Notes on a nanobody against a Streptomyces peptidoglycan-binding protein

The surface that the binder covers is a patch of short helices and loops, mostly small and greasy, with a glycine-rich loop along one edge. It belongs to a Streptomyces protein annotated as peptidoglycan-binding, and the chain used here may be one domain of it.

Target sequence: MRKTGKSKALLATGTMMAALLGGVITASPANAAAPVFASGPAAAAAIHPCGETTIRTRSALTLIIVPRIRGSISTCYARQGMSGDYVYALQVNILVCYAGTPAATYIKNSGGADGVYGAGTRDAFKWIQRNVWGLTGSNVDGVYGPYARDHMLFALWWHTNTVPTTTNGRCSRYDV

The binder is a nanobody, a single antibody domain that binds mainly through three loops, CDR1 to CDR3.

Starting binder sequence: EVQLVESGGGLVQAGGSLRLSCVASGIISDSDAMAWYRQPPGNERDWVATIKYDITFYADSVKGRFTVSRDNAKNTLYLQMNSLEPEDTATYYCWDWDRDIWGQGTLVTVSS

Folding the sequences together gives this model.
């Protein structure tokens, strides 16, 4: 279950509205570039949607929960319209680690951590992107992606043989 | 139960400084998310700053000028406000986000 690999392999497959860079002969298929989500100012490659969670150990008894594609691959996106345990984990991260900010209030006012990436979760990520990470323009898109994974505070959980519980407000980054 | 009382407001000239205090009647801990909000005359409450453990966040309009801190031994949350501008004129409120408890507010008036 636990995979601690730090590999960030990108599976660049997608069929979204293409954006051609004018005159580039080596551009991706003209109309098939996958969307670039919440990857920060230098994002260039398409990534796959998240669908699952993985854990990353932080101490003998604590861990963080991270959205993933498969195995240890956590280079993925989550956005409005998606749902699952990985969305729930992201919402808990915001409620715990960004408590007392407008981002956490957006989540609280939209029903809390319900595992559904709705407008409240989108607006929470937009707020964090702009106000915590200093992103601007098209990079404030309300989408969880690799940039968010690398910069976000993740809630710390107690690791047990039963259902894990949070450490009541302690947080860690993905890469320490 | 827990009550929050702000103090330290008053009239100050532009460019001046004030330190607001928010005293809790019960024990507050580092795990409590505490925030400062302000309400300019005739406007909605605006978020100013938040503190939880050693993590702080600031609104863009106050970043670099205001500092939120707390002293748990005194059950007190602080807001140090420097380089005050007339647009900082507002009633300032302390908020315990976890308990959803507000103080009564303290008025800050910055004259030009």
């Amino acid at each position: 279950m636990r995979k601690t690999g730090k590999s960030k392999a990108l599976l660049a497959t997608g069929t979204m509205m293409a954006a051609l860079l004018g005159g580039v002969i080596t551009a991706s298929p003209a109309n098939a570039a996958a969307p670039v989500f919440a990857s920060g100012p230098a994002a260039a490659a398409a990534i796959h949607p998240c669908g699952e969670t993985t854990i990353r150990t932080r101490s003998a008894l604590t861990l963080i929960i991270v959205p993933r594609i498969r195995g240890s691959i956590s280079t993925c996106y989550a956005r409005q319209g998606m749902s699952g345990d990985y969305v729930y984990a992201l919402q808990v991260n915001i409620l715990v680690c960004y408590a007392g900010t407008p981002a956490a209030t957006y989540i609280k006012n939209s029903g809390g951590a319900d595992g559904v990436y709705g407008a409240g979760t989108r607006d929470a990520f937009k707020w964090i992107q702009r106000n915590v990470w200093g992103l601007t323009g098209s990079n404030v898109d309300g989408v969880y992606g690799p940039y968010a994974r690398d910069h976000m505070l993740f809630a710390l959980w107690w690791h047990t043989n039963t259902v894990p519980t949070t450490t009541n407000g302690r947080c860690s980054r993905y890469d320490v | 139960e827990v009550q929050l009382v702000e103090s330290g407001g008053g009239l100050v000239q532009a460019g001046g400084s004030l330190r607001l205090s928010c005293v809790a009647s019960g024990i507050i801990s580092d795990s409590d998310a505490m925030a400062w909000y302000r309400q300019p005359p005739g406007n909605e409450r605006d978020w100013v700053a938040t503190i939880k453990y050693d993590i702080t966040f600031y609104a863009d309009s106050v970043k670099g000028r205001f500092t939120v801190s707390r002293d748990n031994a005194k059950n007190t949350l602080y807001l140090q406000m420097n380089s005050l501008e007339p647009e900082d004129t507002a009633t300032y409120y302390c908020w315990d986000w976890d308990r959803d408890i507000w103080g009564q507010g303290t008025l800050v008036t910055v004259s030009s």

Numbering is sequential along each chain. On the target, the patch runs from L95 through T101 to K108, takes in W127, N131 and V132, and ends at L153 and the loop T167 to C171. The starting binder places W97 (CDR3) over L95, A99, G100, A104 and K108, with A33 (CDR1) on A99. Its CDR2 spans the rest: T50 at G100 and T101, K52 and Y53 at the 167–171 loop, I55 on L153, and F57 on Y98, T101 and V132. Structures and outcomes alike are computed here, not measured: the effects are likely, but no experiment has verified them. Each variant is compared with the running best, which at first is the starting binder.

Variant 1. With K52R and W97L together, the binder likely ranks far below the running best, which stays as it is. Before the changes, K52 in CDR2 hydrogen-bonds to the backbone of target V96 and rests on G169, while W97 in CDR3 covers five target residues and hydrogen-bonds to T105. Afterwards the model settles on no reliable placement for either residue. Leucine lacks the broad aromatic ring and the polar group of tryptophan, which may matter here, but the pair doesn't show which change does the harm.

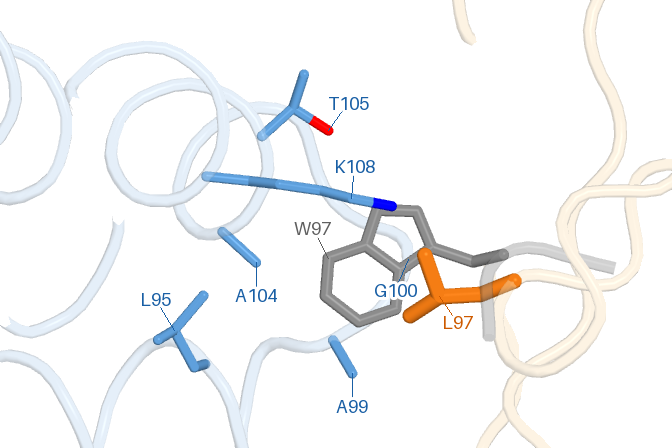
Close-up of W97L laid onto the earlier pose, with the old side chain in gray, the new one in orange and target residues L95, A99, G100, A104, T105 and K108 in blue. Dashes in these pictures mark polar contacts in a single prediction; some don't hold up in repeat predictions, and the text doesn't count them.

Variant 2. Following K52D and F57Y, the binder–target complex shows about unchanged binding in the prediction, and the running best stays. Both residues sit in CDR2. D52 gives up the bond to V96 and forms salt bridges with target K6 and R170, opposite charges that suit each other. Y57 keeps the contacts of F57 with Y98, T101 and V132 and adds a hydrogen bond to the backbone of C97. Against this, binder Y53 loses its bond to N168 and its contact with G169, and I55 leaves L153. Gains and losses may roughly cancel.

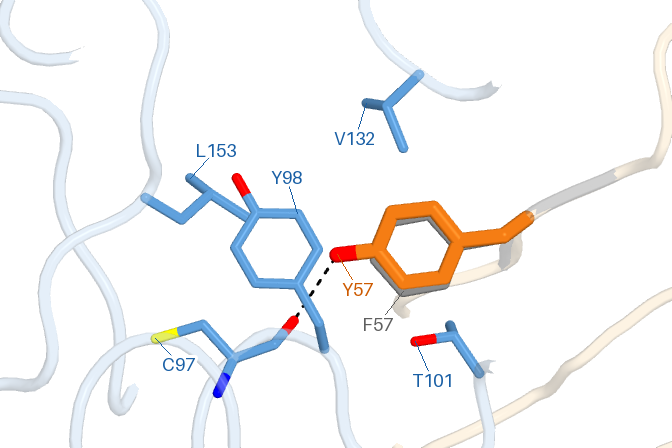
Close-up of F57Y with target residues C97, Y98, T101, V132 and L153.

Variant 3. Binding to the target under A33W is predicted to be strongly impaired, so the running best is kept. A33 in CDR1 is a small side chain resting on target A99. With tryptophan there, the model finds no dependable pose. The likely reason is size: a large ring replaces a methyl group where the binder already lies close to the target.

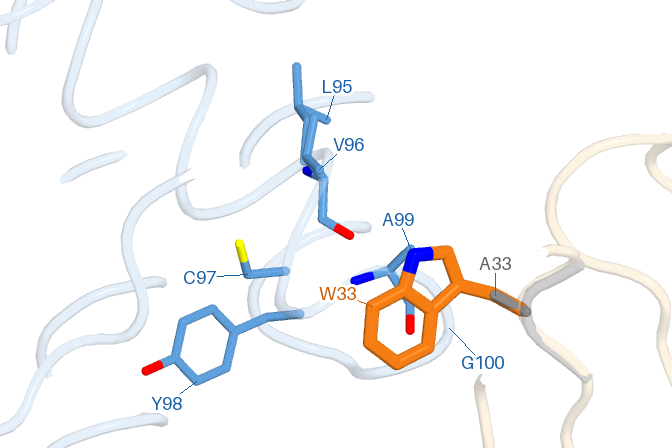
Close-up of A33W laid onto the earlier pose, with target residues L95, V96, C97, Y98, A99 and G100.

Variant 4. With A35M and Y53P, the binder likely ranks far below the running best, which is unchanged. A35, in CDR1, only grazes target G100. Y53, in CDR2, hydrogen-bonds to the backbone of N168 and lies against G169 and R170. Neither new residue is placed reliably. Proline has no side-chain group for a hydrogen bond, so the N168 contact can't be replaced in kind, but the larger M35 may be at fault as well.

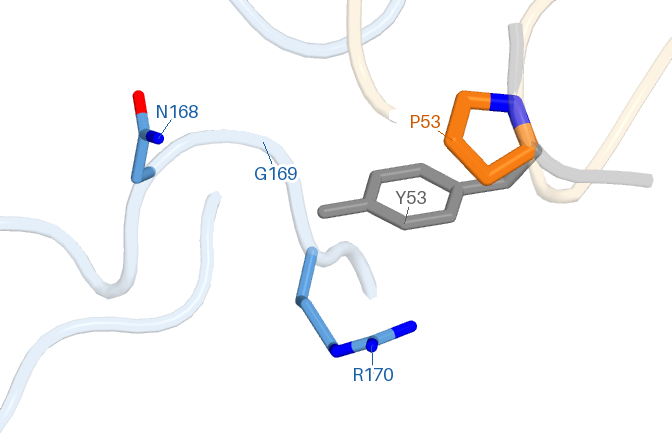
Close-up of Y53P laid onto the earlier pose, with target residues N168, G169 and R170.

Variant 5. Following Y53R and D98G, the binder–target complex shows improved binding in the prediction, and this variant becomes the running best. R53 keeps the hydrogen bond to the backbone of target N168 and still lies against R170, despite the like charge there. Binder K52 moves its packing from G169 to A99. In CDR3, D98 has no steady target contact, and G98 makes only a faint one with K108. The contacts don't clearly explain the gain, and the two changes are not yet separated.

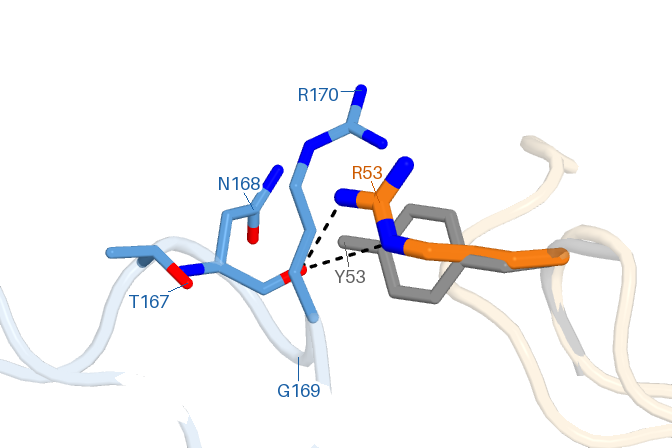
Close-up of Y53R with target residues T167, N168, G169 and R170.

Variant 6. Binding to the target under T50I is predicted to be strongly impaired, and the running best stays. T50, in CDR2, hydrogen-bonds to the backbone of target G100 and packs on G100 and T101. Isoleucine is similar in shape but has no hydroxyl, so that bond is lost, and the model no longer gives a trustworthy pose. The polar group is probably what counts.

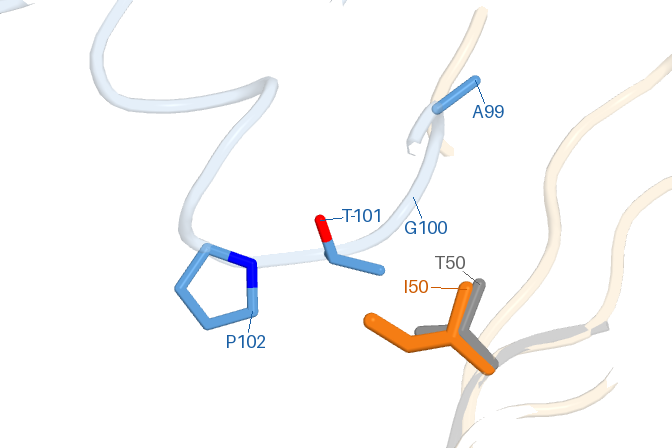
Close-up of T50I laid onto the earlier pose, with target residues A99, G100, T101 and P102.

Variant 7. With G98D, the binder likely ranks alongside the running best, which is retained with G98. The change restores the original CDR3 aspartate while leaving R53 in place. D98 now lies against target K8 instead of grazing K108, and opposite charges may make that agreeable, yet the prediction hardly moves. This suggests that most of the gain in variant 5 comes from Y53R.

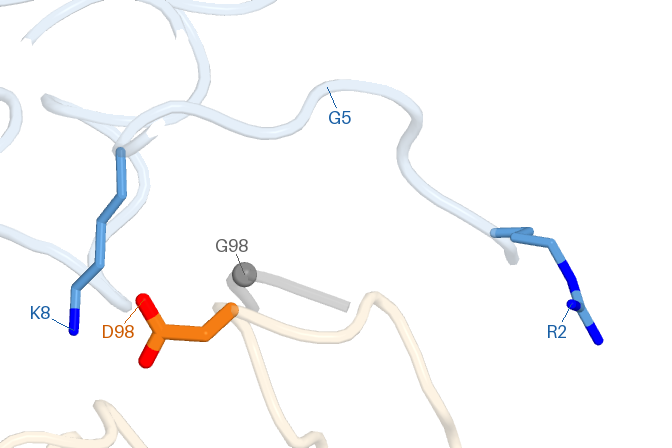
Close-up of G98D with target residues R2, G5 and K8.

Variant 8. Following K52R, the binder–target complex shows improved binding in the prediction, and R52 is carried forward in the new running best. K52 bonds to the backbone of target V96 and packs on A99. R52 keeps the V96 bond, adds a hydrogen bond to N168 and packs on G169, which R53 now touches too. Arginine offers more hydrogen-bonding groups than lysine, a likely reason for the gain. The same change appears in variant 1, so W97L is the probable culprit there.

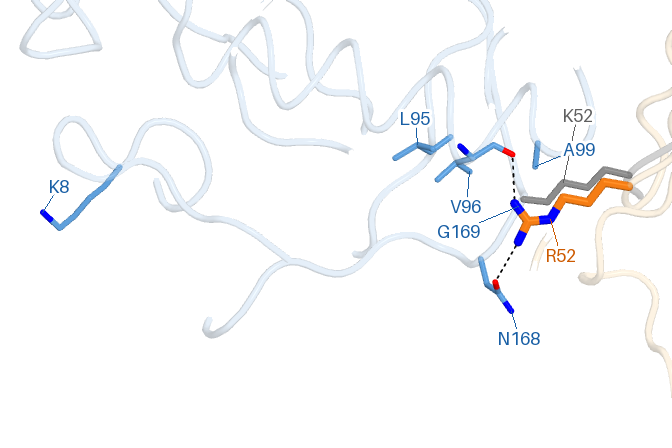
Close-up of K52R with target residues K8, L95, V96, A99, N168 and G169.

Variant 9. Binding to the target under W97N is predicted to be strongly impaired, so W97 stays in the running best. W97 covers L95, A99, G100, A104 and K108, bonds to T105, and also bonds to K108 through its own backbone. N97 keeps only packing on G100 and a hydrogen bond to K108, and the whole pose shifts. Binder W95 picks up a contact with G100, which seems not to compensate. A small polar side chain likely can't cover this greasy patch.

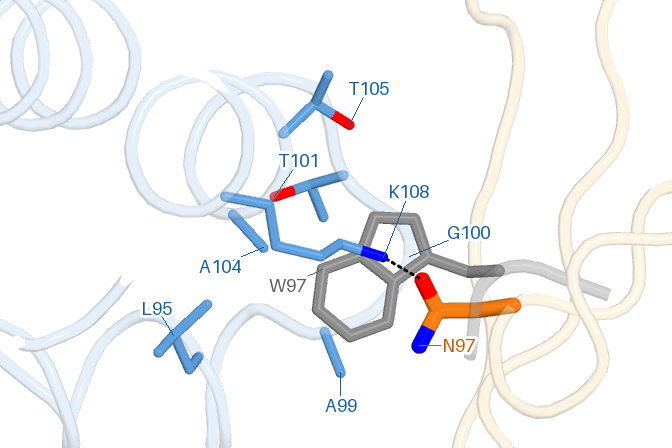
Close-up of W97N with target residues L95, A99, G100, T101, A104, T105 and K108.

Variant 10. With R52V, the binder likely ranks far below the running best, which keeps R52. The arginine's bonds to the V96 backbone and to N168 vanish, as does its packing on G169, and V52 merely grazes target A99. Binder R53 gains a bond to the backbone of G169 but leaves R170. Valine is short and nonpolar, so it can't replace the lost hydrogen bonds.

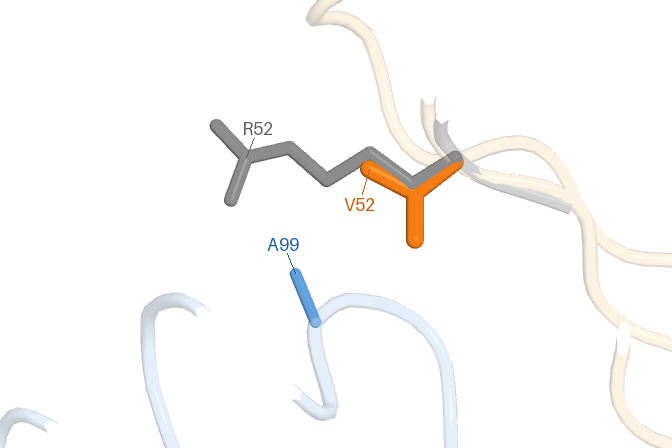
Close-up of R52V with target residue A99.

Variant 11. Following T50N and R52Y, the binder–target complex shows strongly impaired binding in the prediction, and the running best stands. The changes fall on two CDR2 residues that hold target backbone, T50 at G100 and R52 at V96. Neither N50 nor Y52 is placed with confidence. Both newcomers are polar, so polarity alone evidently isn't enough, but the pair leaves open which one does more damage.

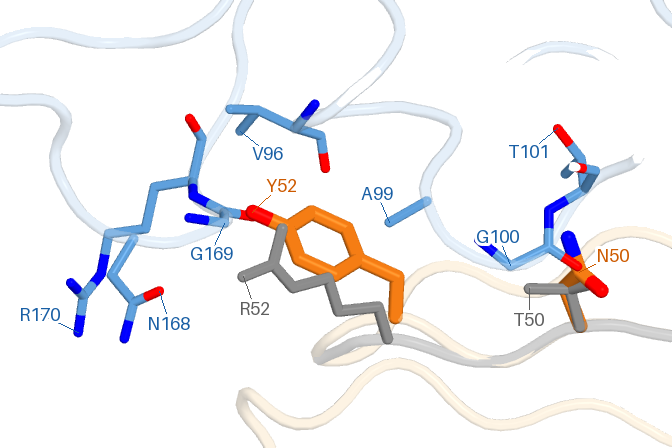
Close-up of R52Y and T50N laid onto the earlier pose, with target residues V96, A99, G100, T101, N168, G169 and R170.

Variant 12. Binding to the target under T50L is predicted to be strongly impaired, and T50 remains in the running best. Leucine is larger than threonine and has no group to hydrogen-bond to the backbone of target G100. The model again finds no reliable pose, the same result as for isoleucine here.

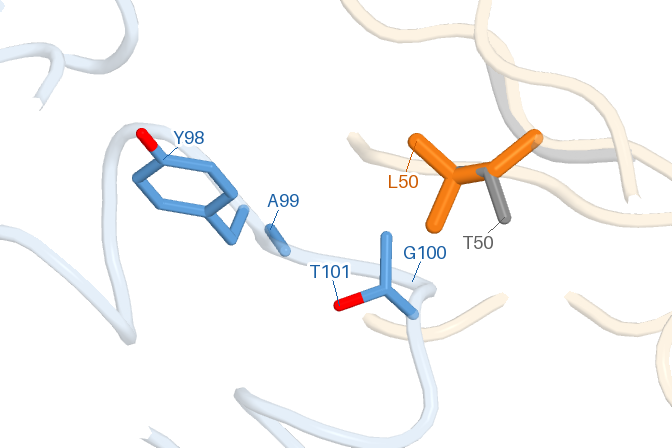
Close-up of T50L laid onto the earlier pose, with target residues Y98, A99, G100 and T101.

Variant 13. With S31N and A33I, the binder likely ranks far below the running best, which is unchanged. Both residues are in CDR1: S31 hydrogen-bonds to target N168, and A33 rests on A99. Neither replacement gets a dependable position. I33 is bulkier than alanine, in line with the trouble seen for tryptophan, though N31 may share the blame.

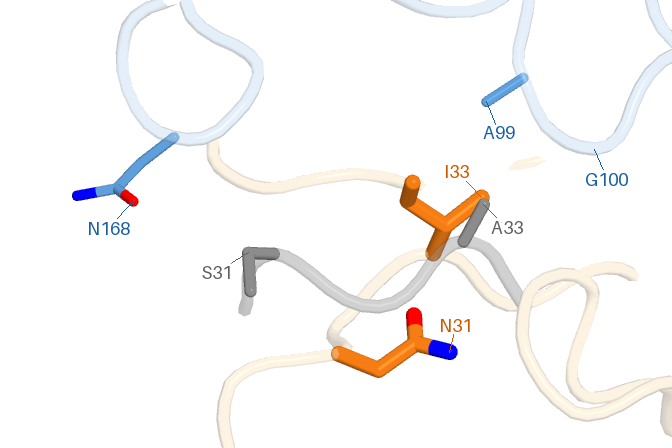
Close-up of A33I and S31N with target residues A99, G100 and N168.

Variant 14. Following I55V and F57L, the binder–target complex shows about unchanged binding in the prediction, and the running best keeps I55 and F57. V55 holds on to target C171 but loses L153, while L57 keeps Y98 and loses T101 and V132. T50 also gives up its bond to G100. In return, binder Y37 bonds to the backbone of G100, A35 packs on G100, and W47 reaches T101. These new contacts may offset the smaller side chains.

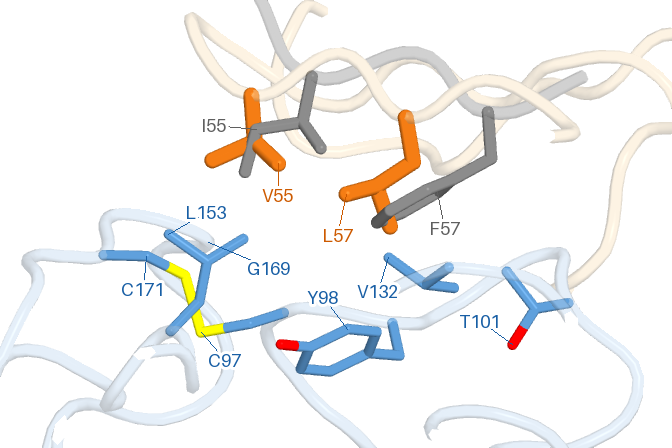
Close-up of F57L and I55V with target residues C97, Y98, T101, V132, L153, G169 and C171.

Variant 15. Binding to the target under I55R is predicted to be improved, and R55 joins the running best. I55, in CDR2, packs on L153 and C171. R55 drops L153, keeps C171, adds C97, and hydrogen-bonds to the backbone of V96, C97 and G169. R52 loses its bond to N168 in the process. The several new hydrogen bonds, which isoleucine can't make, probably outweigh that loss.

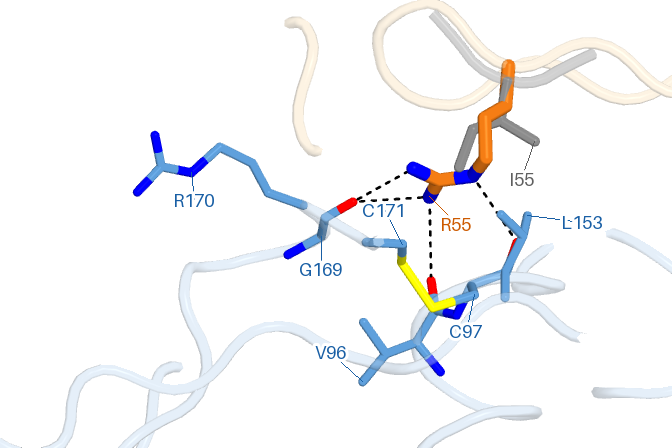
Close-up of I55R with target residues V96, C97, L153, G169, R170 and C171.

Variant 16. With D100Q, the binder likely ranks far below the running best, which keeps D100. This CDR3 aspartate has no steady contact with the target, and after the change the model gives no confident pose. Glutamine removes a negative charge, but the contacts don't explain why that should cost so much.

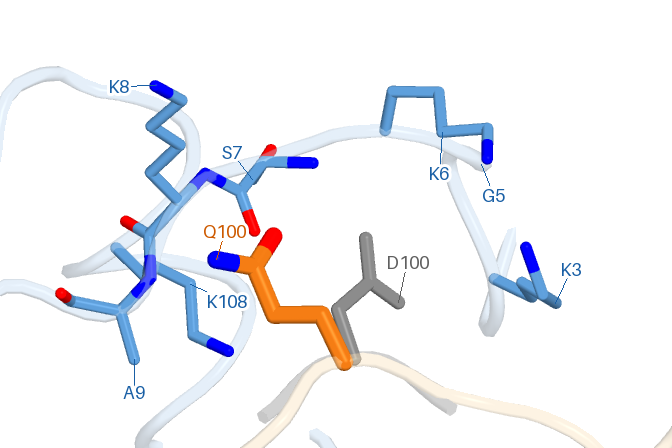
Close-up of D100Q laid onto the earlier pose, with target residues K3, G5, K6, S7, K8, A9 and K108.

The overall best is therefore the binder from variant 15, which differs from the start by K52R, Y53R, I55R and D98G. It is predicted to rank far above the starting binder.

Final binder sequence: EVQLVESGGGLVQAGGSLRLSCVASGIISDSDAMAWYRQPPGNERDWVATIRRDRTFYADSVKGRFTVSRDNAKNTLYLQMNSLEPEDTATYYCWDWGRDIWGQGTLVTVSS

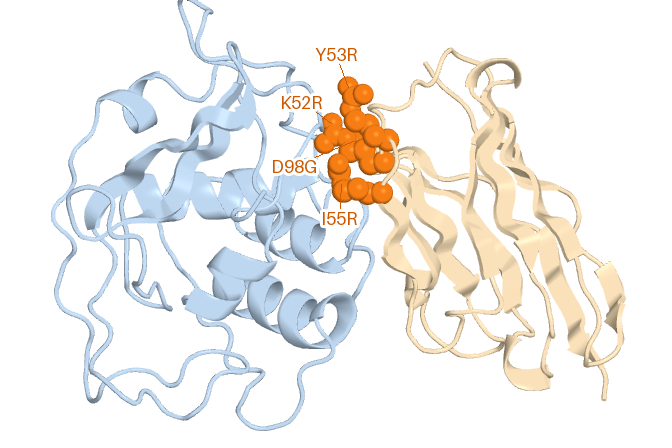
The whole final complex, with the target in pale blue, the binder in pale orange and the side chains that differ from the start as orange spheres.

What this target wants from a binder, as far as the predictions favor anything, is a broad aromatic anchor beside a set of polar side chains that hold its backbone. Position 97 calls for tryptophan over L95 to G100, A104 and K108; asparagine fails alone, and leucine fails in a pair. Position 50 calls for threonine, whose hydrogen bond to G100 isoleucine and leucine can't make; asparagine also fails, though only tested beside R52Y. Position 33 should stay small, since tryptophan fails alone and isoleucine fails in a pair.

Along the edge formed by V96, C97 and the 167–171 loop, arginine is favored at 52, 53 and 55, where it can reach backbone groups. At 52, lysine serves less well, aspartate holds even when paired with F57Y, and valine is strongly disfavored. At 53, proline is best avoided, with the doubt that A35M came with it. Position 57 is more forgiving: phenylalanine, tyrosine and leucine all seem workable, the last two seen only in pairs. Position 98 accepts glycine or aspartate about equally. D100 is best left alone, even though its role remains unexplained.